# Substitutions in an antibody Fv against the YeeJ Big-1 domain

The target is the Big-1 domain of the inverse autotransporter adhesin YeeJ from *Escherichia coli* O157:H7.

Target sequence: QVDLQKSKNEVVADGNDSATMTATVRDAKGNLLNDVKVTFNVNSAAAKLSQTEVNSHDGIATATLTSLKNGDYTVTASVSSGSQANQQVIFI

Starting Fv, numbered sequentially along each chain: VH: QITLKESGPTLVKPTQTLTLTCTFSGFSLDDMGIALSWIRQPPGKALEWLASIFSDGDKEYNPSLKSRLTVTKDTSKNQVVLTMTNMDPVDTATYYCARETQFGFDYWGQGTLVTVSS VL: DIQMTQSPSSLSTSVGDRVTITCRASQDIIIFLAWYQQKPGKAPKLLIYDATSLQSGVASRFSGSGSGTDFTFTISSLQPEDVATYFCQQHMGYPLTFGQGTKLEIK

Predicted starting complex, target first:
Amino acid sequence: QVDLQKSKNEVVADGNDSATMTATVRDAKGNLLNDVKVTFNVNSAAAKLSQTEVNSHDGIATATLTSLKNGDYTVTASVSSGSQANQQVIFI
Amino acid sequence: QITLKESGPTLVKPTQTLTLTCTFSGFSLDDMGIALSWIRQPPGKALEWLASIFSDGDKEYNPSLKSRLTVTKDTSKNQVVLTMTNMDPVDTATYYCARETQFGFDYWGQGTLVTVSS
Amino acid sequence: DIQMTQSPSSLSTSVGDRVTITCRASQDIIIFLAWYQQKPGKAPKLLIYDATSLQSGVASRFSGSGSGTDFTFTISSLQPEDVATYFCQQHMGYPLTFGQGTKLEIK
Repeated sequence: QVDLQKSKNEVVADGNDSATMTATVRDAKGNLLNDVKVTFNVNSAAAKLSQTEVNSHDGIATATLTSLKNGDYTVTASVSSGSQANQQVIFI
Repeated sequence: QITLKESGPTLVKPTQTLTLTCTFSGFSLDDMGIALSWIRQPPGKALEWLASIFSDGDKEYNPSLKSRLTVTKDTSKNQVVLTMTNMDPVDTATYYCARETQFGFDYWGQGTLVTVSS
Repeated sequence: DIQMTQSPSSLSTSVGDRVTITCRASQDIIIFLAWYQQKPGKAPKLLIYDATSLQSGVASRFSGSGSGTDFTFTISSLQPEDVATYFCQQHMGYPLTFGQGTKLEIK
């Protein structure tokens, strides 16, 4: 099971401001899972993720989203079991 | 198998409008996280990005050439069209289309040399 | 606009040698840099993305390092088939821009 959180809803599209995307990985009983590979993806070539594959530590994997182009971007965090979560971040 | 191919005239006279078509297969512009882009390379010189068109129809143009460039797409035909007005001999170059992702250009067409001369 | 300055412009070295090419961005591009190989008459081929990540199917002798503004591309042991021009390209923002290239030859 994967949950995805964002540090901000709106980010300035200046390449300096960013959103931190935080994935939390749990088993079916809610226990945090370590050493699970989390894949981050974004639905536009214009947005940049600081990392695309991250192993979880204490159930957590993170990546930073930046862009110089205004837009509504959807980030997906997924794991090999097929579980995934998304979040939308607005760049203005 | 992902392929891209550029088609259009190879010789254009100064002031004429160049129209190039990129036909691609093995992916769709509706696929997540991609754009279709045009890049040119004058003989013996550096690559110059011209334009990108995204799945939602949004576009980015090289600002030094923006007044001369138009890019459009036809997703049902897997085609993207570049139009460049007022061609000049300095625009002589190999023109490439390429698939753009957040990582850069992962698949390129073979390129087509366009010569602009009287 | 983000300018990419690549060094050296050309390089001649021997098979088996370590090759190093540098690329400098005019502003912070974090890790969002790609390296391409282009052989004469051919389209560029993506080798390295996000500064250090090897594209699928690319030989392990190729590597990249750096972040921010200073980036390095390395061939650990030059092979005859590596004769080509190499370009860096920033994919941080539009307009997307390329380095001017480094022509690599074998002595």

All structures and binding outcomes here are predictions, with no experimental measurement behind them.

## The light-chain loops

Predicted affinity for the target improves after VL I31Q. In the starting Fv, this CDR-L1 isoleucine only grazes target S50, whereas the glutamine amide hydrogen-bonds to its backbone. VL M92 also gains packing against target L68, so either contact may contribute. This design becomes the template, the best so far, on which the next substitution is made and judged.

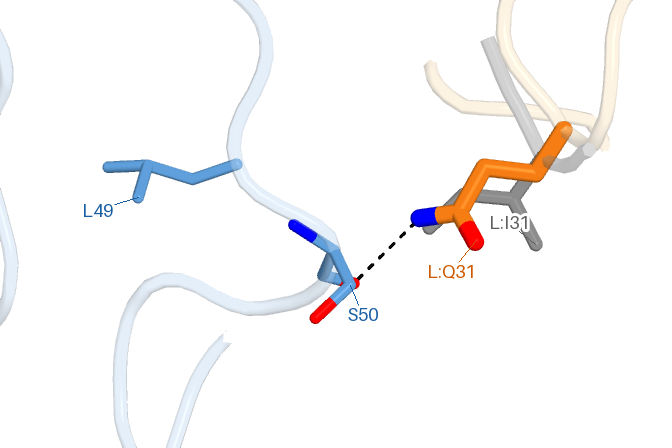
VL I31Q beside target L49 and S50, with the old side chain gray, the new one orange and target residues blue. Here and below, any dashes link polar atoms that lie close in one sampled model; the description keeps to bonds found in a majority of the models.

The VL S53T design's affinity is estimated to be close to the template's. Neither serine nor threonine at this CDR-L2 position keeps a steady contact with the target. Elsewhere, VL H91 picks up contacts with target A45 and K48, to no evident benefit, and serine stays.

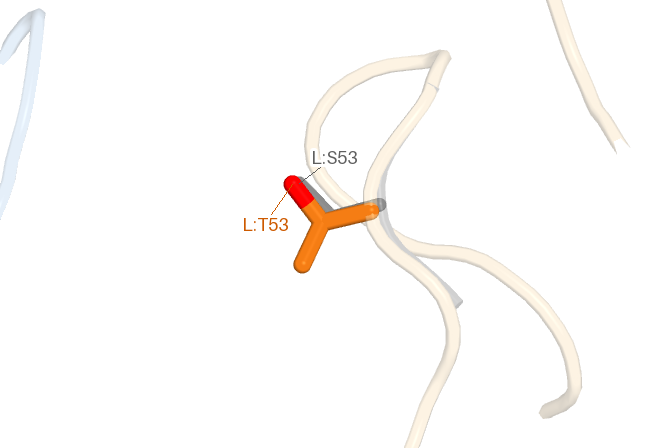
VL S53T, with no target residue near enough to be drawn.

Carrying VL M92Y, the Fv is predicted to be severely impaired in binding. The CDR-L3 methionine lies against target G15 and L68, while tyrosine retains only L68. A rigid ring may fit here less well than a flexible chain, and new VH contacts with target V42, A45 and T76 do not compensate. Methionine is kept.

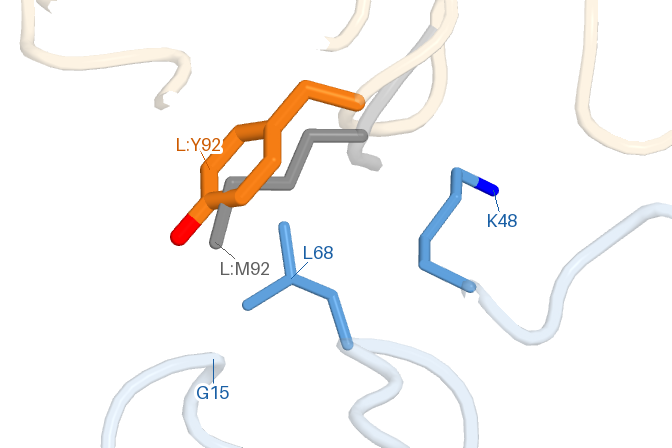
VL M92Y with target G15, K48 and L68.

## Around target N43 and K48

Once VH M32N is introduced, the Fv becomes a slightly tighter binder in the model. The CDR-H1 methionine spans target N41, V42 and N43, whereas asparagine touches only N43. Reduced contact does not itself explain a gain, although a small amide may suit this polar patch better than a hydrophobic chain. The substitution enters the template.

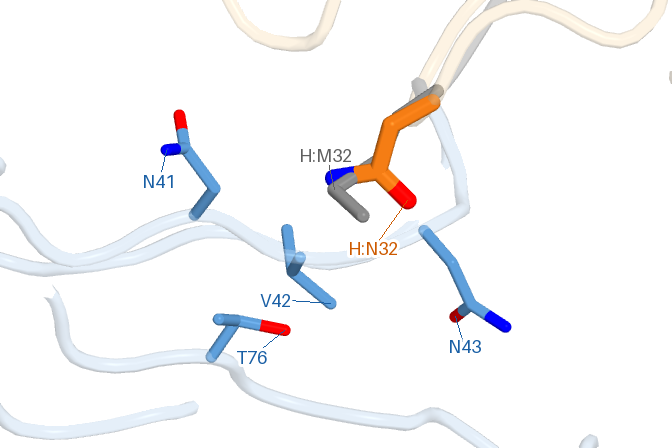
VH M32N with target N41, V42, N43 and T76.

The prediction flags VL H91R as probably far looser than the template. The CDR-L3 histidine packs against target A45 and K48 and hydrogen-bonds to K48 through both backbone and side chain. With arginine, the complex cannot be modelled reliably, plausibly because a long cationic side chain is unwelcome beside a lysine. The design is set aside.

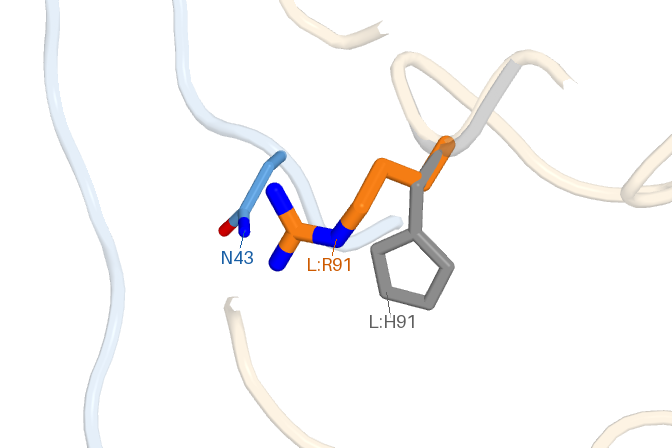
VL H91R with target N43, the old binder superimposed on the new pose.

Computed affinity improves after VL H91N. Asparagine keeps the hydrogen bond from its own backbone to target K48 but gives up histidine's packing and side-chain hydrogen bond. Those contacts appear dispensable, and a smaller residue may let the loop settle more comfortably against the lysine. The template now carries VL I31Q + VH M32N + VL H91N.

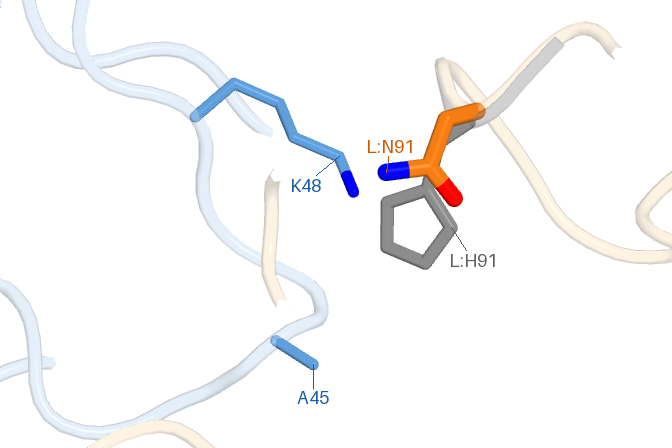
VL H91N with target A45 and K48.

The VL F32M design's affinity is estimated to be far lower than the template's. The CDR-L1 phenylalanine rests against target K48, and methionine leaves the binding geometry uncertain. An aromatic face probably supports the lysine's aliphatic stem in a way that a flexible chain cannot, and the ring is retained.

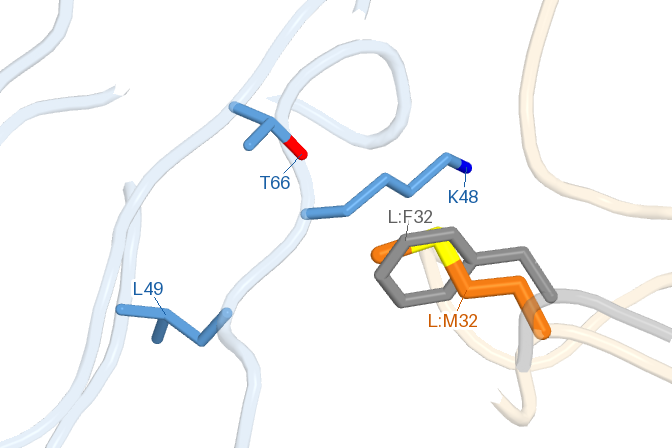
VL F32M with target K48, L49 and T66.

With VH N32E, the Fv is impaired in predicted binding relative to the template. Glutamate touches target N43 as asparagine does, while VH G33 gains a backbone-to-backbone hydrogen bond with that residue and VL M92 meets target G15. These contacts do not account for the loss, which may reflect the cost of an unpaired charge at the interface. Asparagine stays.

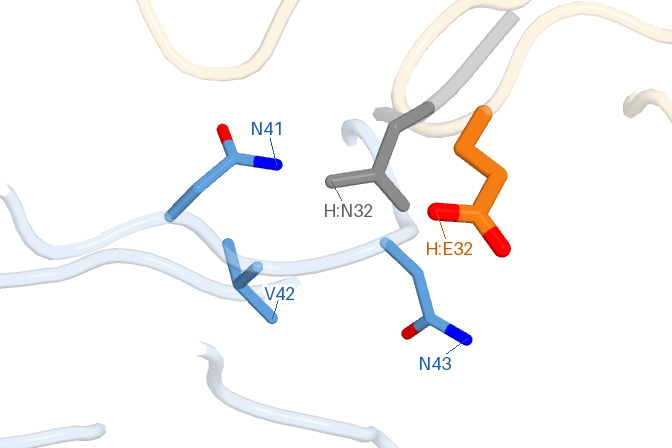
VH N32E with target N41, V42 and N43.

## CDR-H2 and target K69

Once VH E60Q is introduced, the Fv is expected to be a much weaker binder. The glutamate packs against target K69 and forms a salt bridge with it, while the glutamine design has no dependable placement on the target. Because the two side chains are nearly the same size, the missing charge is the likely cause. The template keeps glutamate.

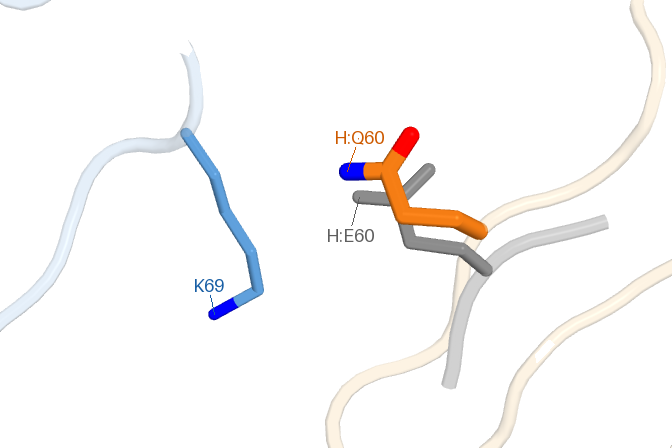
VH E60Q with target K69.

VH D58Q is modelled as probably looser than the template. Aspartate makes another salt bridge to target K69, which glutamine replaces with a neutral hydrogen bond. The lysine seems to prefer a pair of carboxylates, although the added side-chain length may also matter. Aspartate is retained.

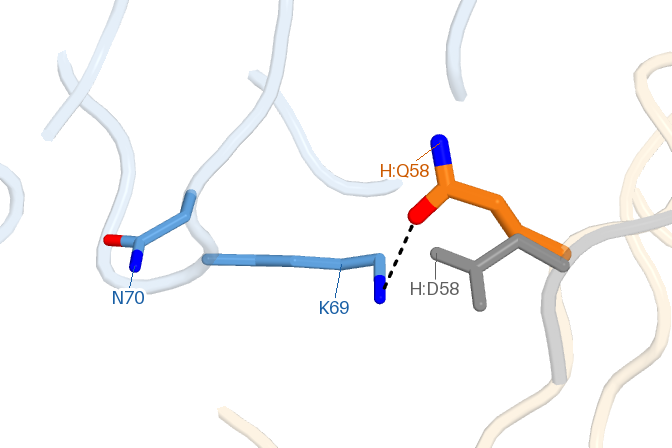
VH D58Q with target K69 and N70.

## Along target A45 to S50 and beside L68

Predicted affinity falls sharply after VH Q102D. In the template, this CDR-H3 glutamine hydrogen-bonds to the backbone of target L49. Aspartate is shorter and its charged side chain cannot donate a hydrogen bond, which may be why no convincing complex emerges. The substitution is dropped.

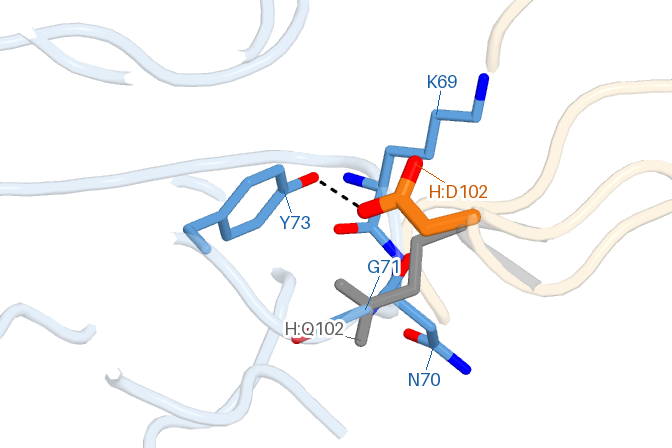
VH Q102D with target K69, N70, G71 and Y73, the old binder superimposed on the new pose.

The affinity of the VL G93F design is estimated to be far below the template's. This CDR-L3 glycine only brushes target L68, and with phenylalanine the Fv cannot be placed with confidence. There may be no room for a ring, or the loop may need glycine's backbone freedom. Glycine stays.

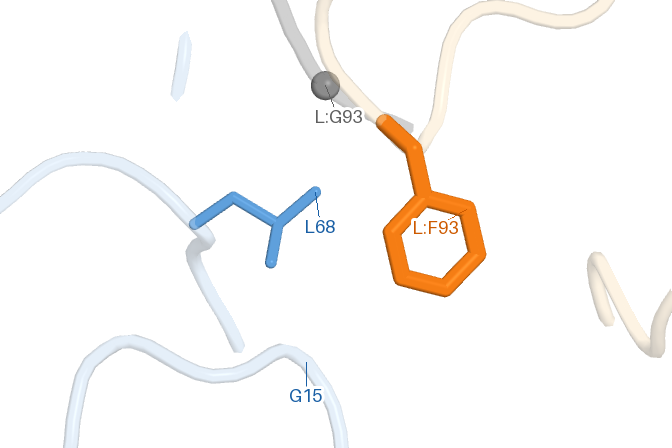
VL G93F with target G15 and L68.

Carrying the reversion VL Q31I, the Fv is essentially unchanged in computed binding. Isoleucine trades the hydrogen bond to the backbone of target S50 for packing against that residue. Glutamine remains in the template, but its earlier advantage seems to depend on the surrounding sequence and cannot be assigned to that bond alone.

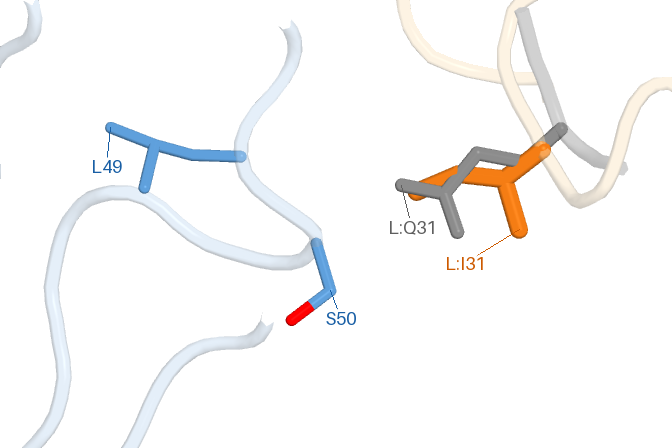
VL Q31I with target L49 and S50.

With VL N91Y in place, the Fv becomes a weaker binder in the model. Tyrosine preserves the backbone hydrogen bond to target K48 and adds packing against it, while VL M92 and VL Y94 gain contacts with target G15 and K69, respectively. However, VH Q102 leaves the backbone of target L49 to bond with target N41, suggesting that the bulky ring shifts the interface. Asparagine is kept.

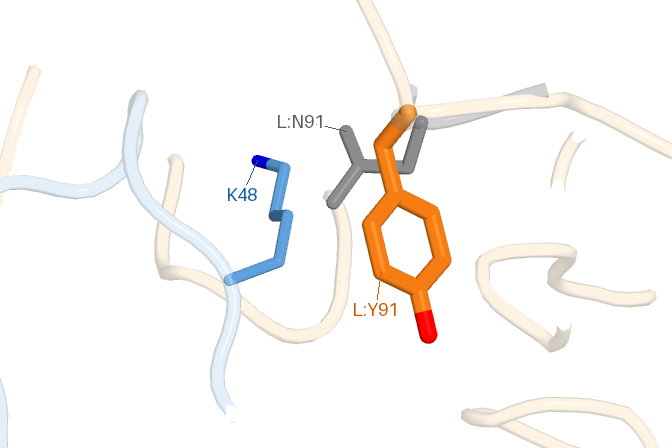
VL N91Y with target K48.

The prediction marks VH A35V as probably much looser than the template. The CDR-H1 alanine scarcely reaches target A45, whereas valine packs against it. VH N32 gains a hydrogen bond to the backbone of target N43 and VL Y94 meets target K69, but VH Q102 again loses its bond to target L49. The branched side chain may act as a wedge where the target needs to approach closely, and alanine stays.

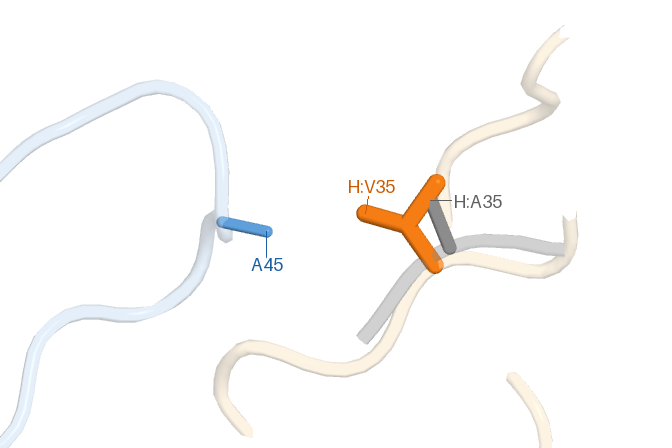
VH A35V with target A45.

Modelled affinity is reduced after VL N91Q. The backbone hydrogen bond to target K48 persists and VL M92 gains contact with target G15, so the contacts offer no clear explanation. Asparagine, which is retained, is the smallest residue tried here and outperforms histidine, arginine, tyrosine and glutamine, pointing to a preference for compactness.

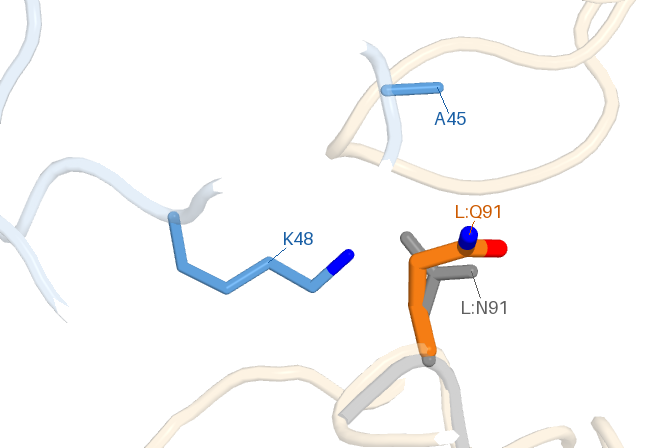
VL N91Q with target A45 and K48.

The VL M92G design is estimated to have far lower affinity than the template. Glycine removes the side chain that lies against target L68, and no reliable bound arrangement results. Lost hydrophobic contact and a more mobile CDR-L3 could both contribute. Methionine remains.

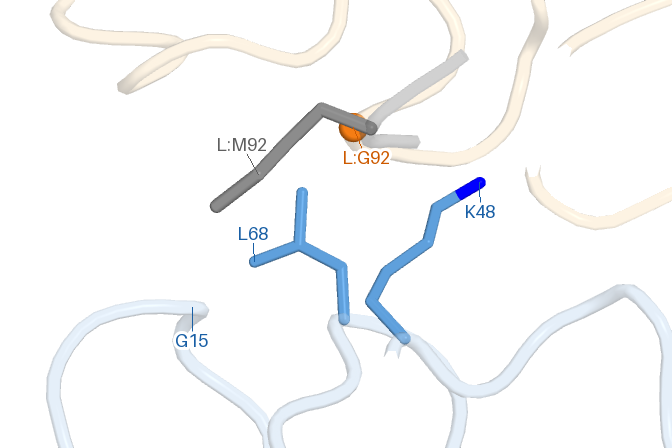
VL M92G with target G15, K48 and L68.

## CDR-H1 and target N43

Carrying VH N32H, the Fv is predicted to bind about as well as the template. Histidine rests against target N43 just as asparagine does, consistent with a site that accepts neutral polar side chains of different shapes. The template is left as it is.

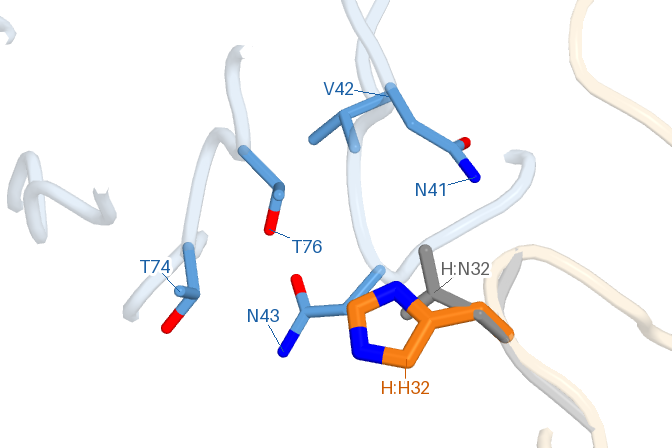
VH N32H with target N41, V42, N43, T74 and T76.

## The interface as a whole

The best design is VL I31Q + VH M32N + VL H91N. It is predicted to bind far better than the starting Fv, and its interface is modelled with moderate confidence.

Final sequence: VH: QITLKESGPTLVKPTQTLTLTCTFSGFSLDDNGIALSWIRQPPGKALEWLASIFSDGDKEYNPSLKSRLTVTKDTSKNQVVLTMTNMDPVDTATYYCARETQFGFDYWGQGTLVTVSS VL: DIQMTQSPSSLSTSVGDRVTITCRASQDIIQFLAWYQQKPGKAPKLLIYDATSLQSGVASRFSGSGSGTDFTFTISSLQPEDVATYFCQQNMGYPLTFGQGTKLEIK

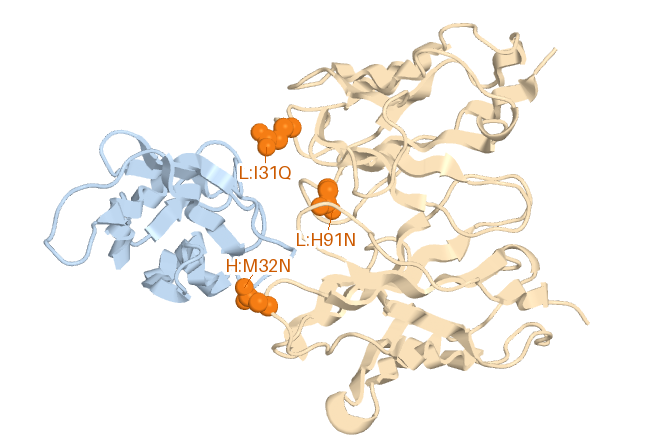
The final complex, with the target pale blue, the binder pale orange and side chains that differ from the start as orange spheres.

The predictions favor a binder organized around two target lysines. Target K69 calls for carboxylates at VH 58 and VH 60, with VH F54 packed alongside. Target K48 is best served by the aromatic ring of VL F32 and a backbone hydrogen bond from a compact, neutral asparagine at VL 91. Around these, the models favor a flexible hydrophobic methionine at VL 92 against target L68 and a glutamine at VH 102 reaching the backbone of target L49. VH E100, VH F103 and VL Y94 pack against target A45, T52 and A46, respectively, but like VH F54 they are untested.

Other positions are more permissive: VH 32 accepts asparagine or histidine, VL 53 serine or threonine, and VL 31, in the final background, glutamine or isoleucine. The predictions argue against neutralizing either CDR-H2 acid, placing an acid at VH 32 or VH 102, removing the ring at VL 32, exchanging VL M92 for tyrosine or glycine, and enlarging VH A35, VL N91 or VL G93, even where the larger side chain adds contacts.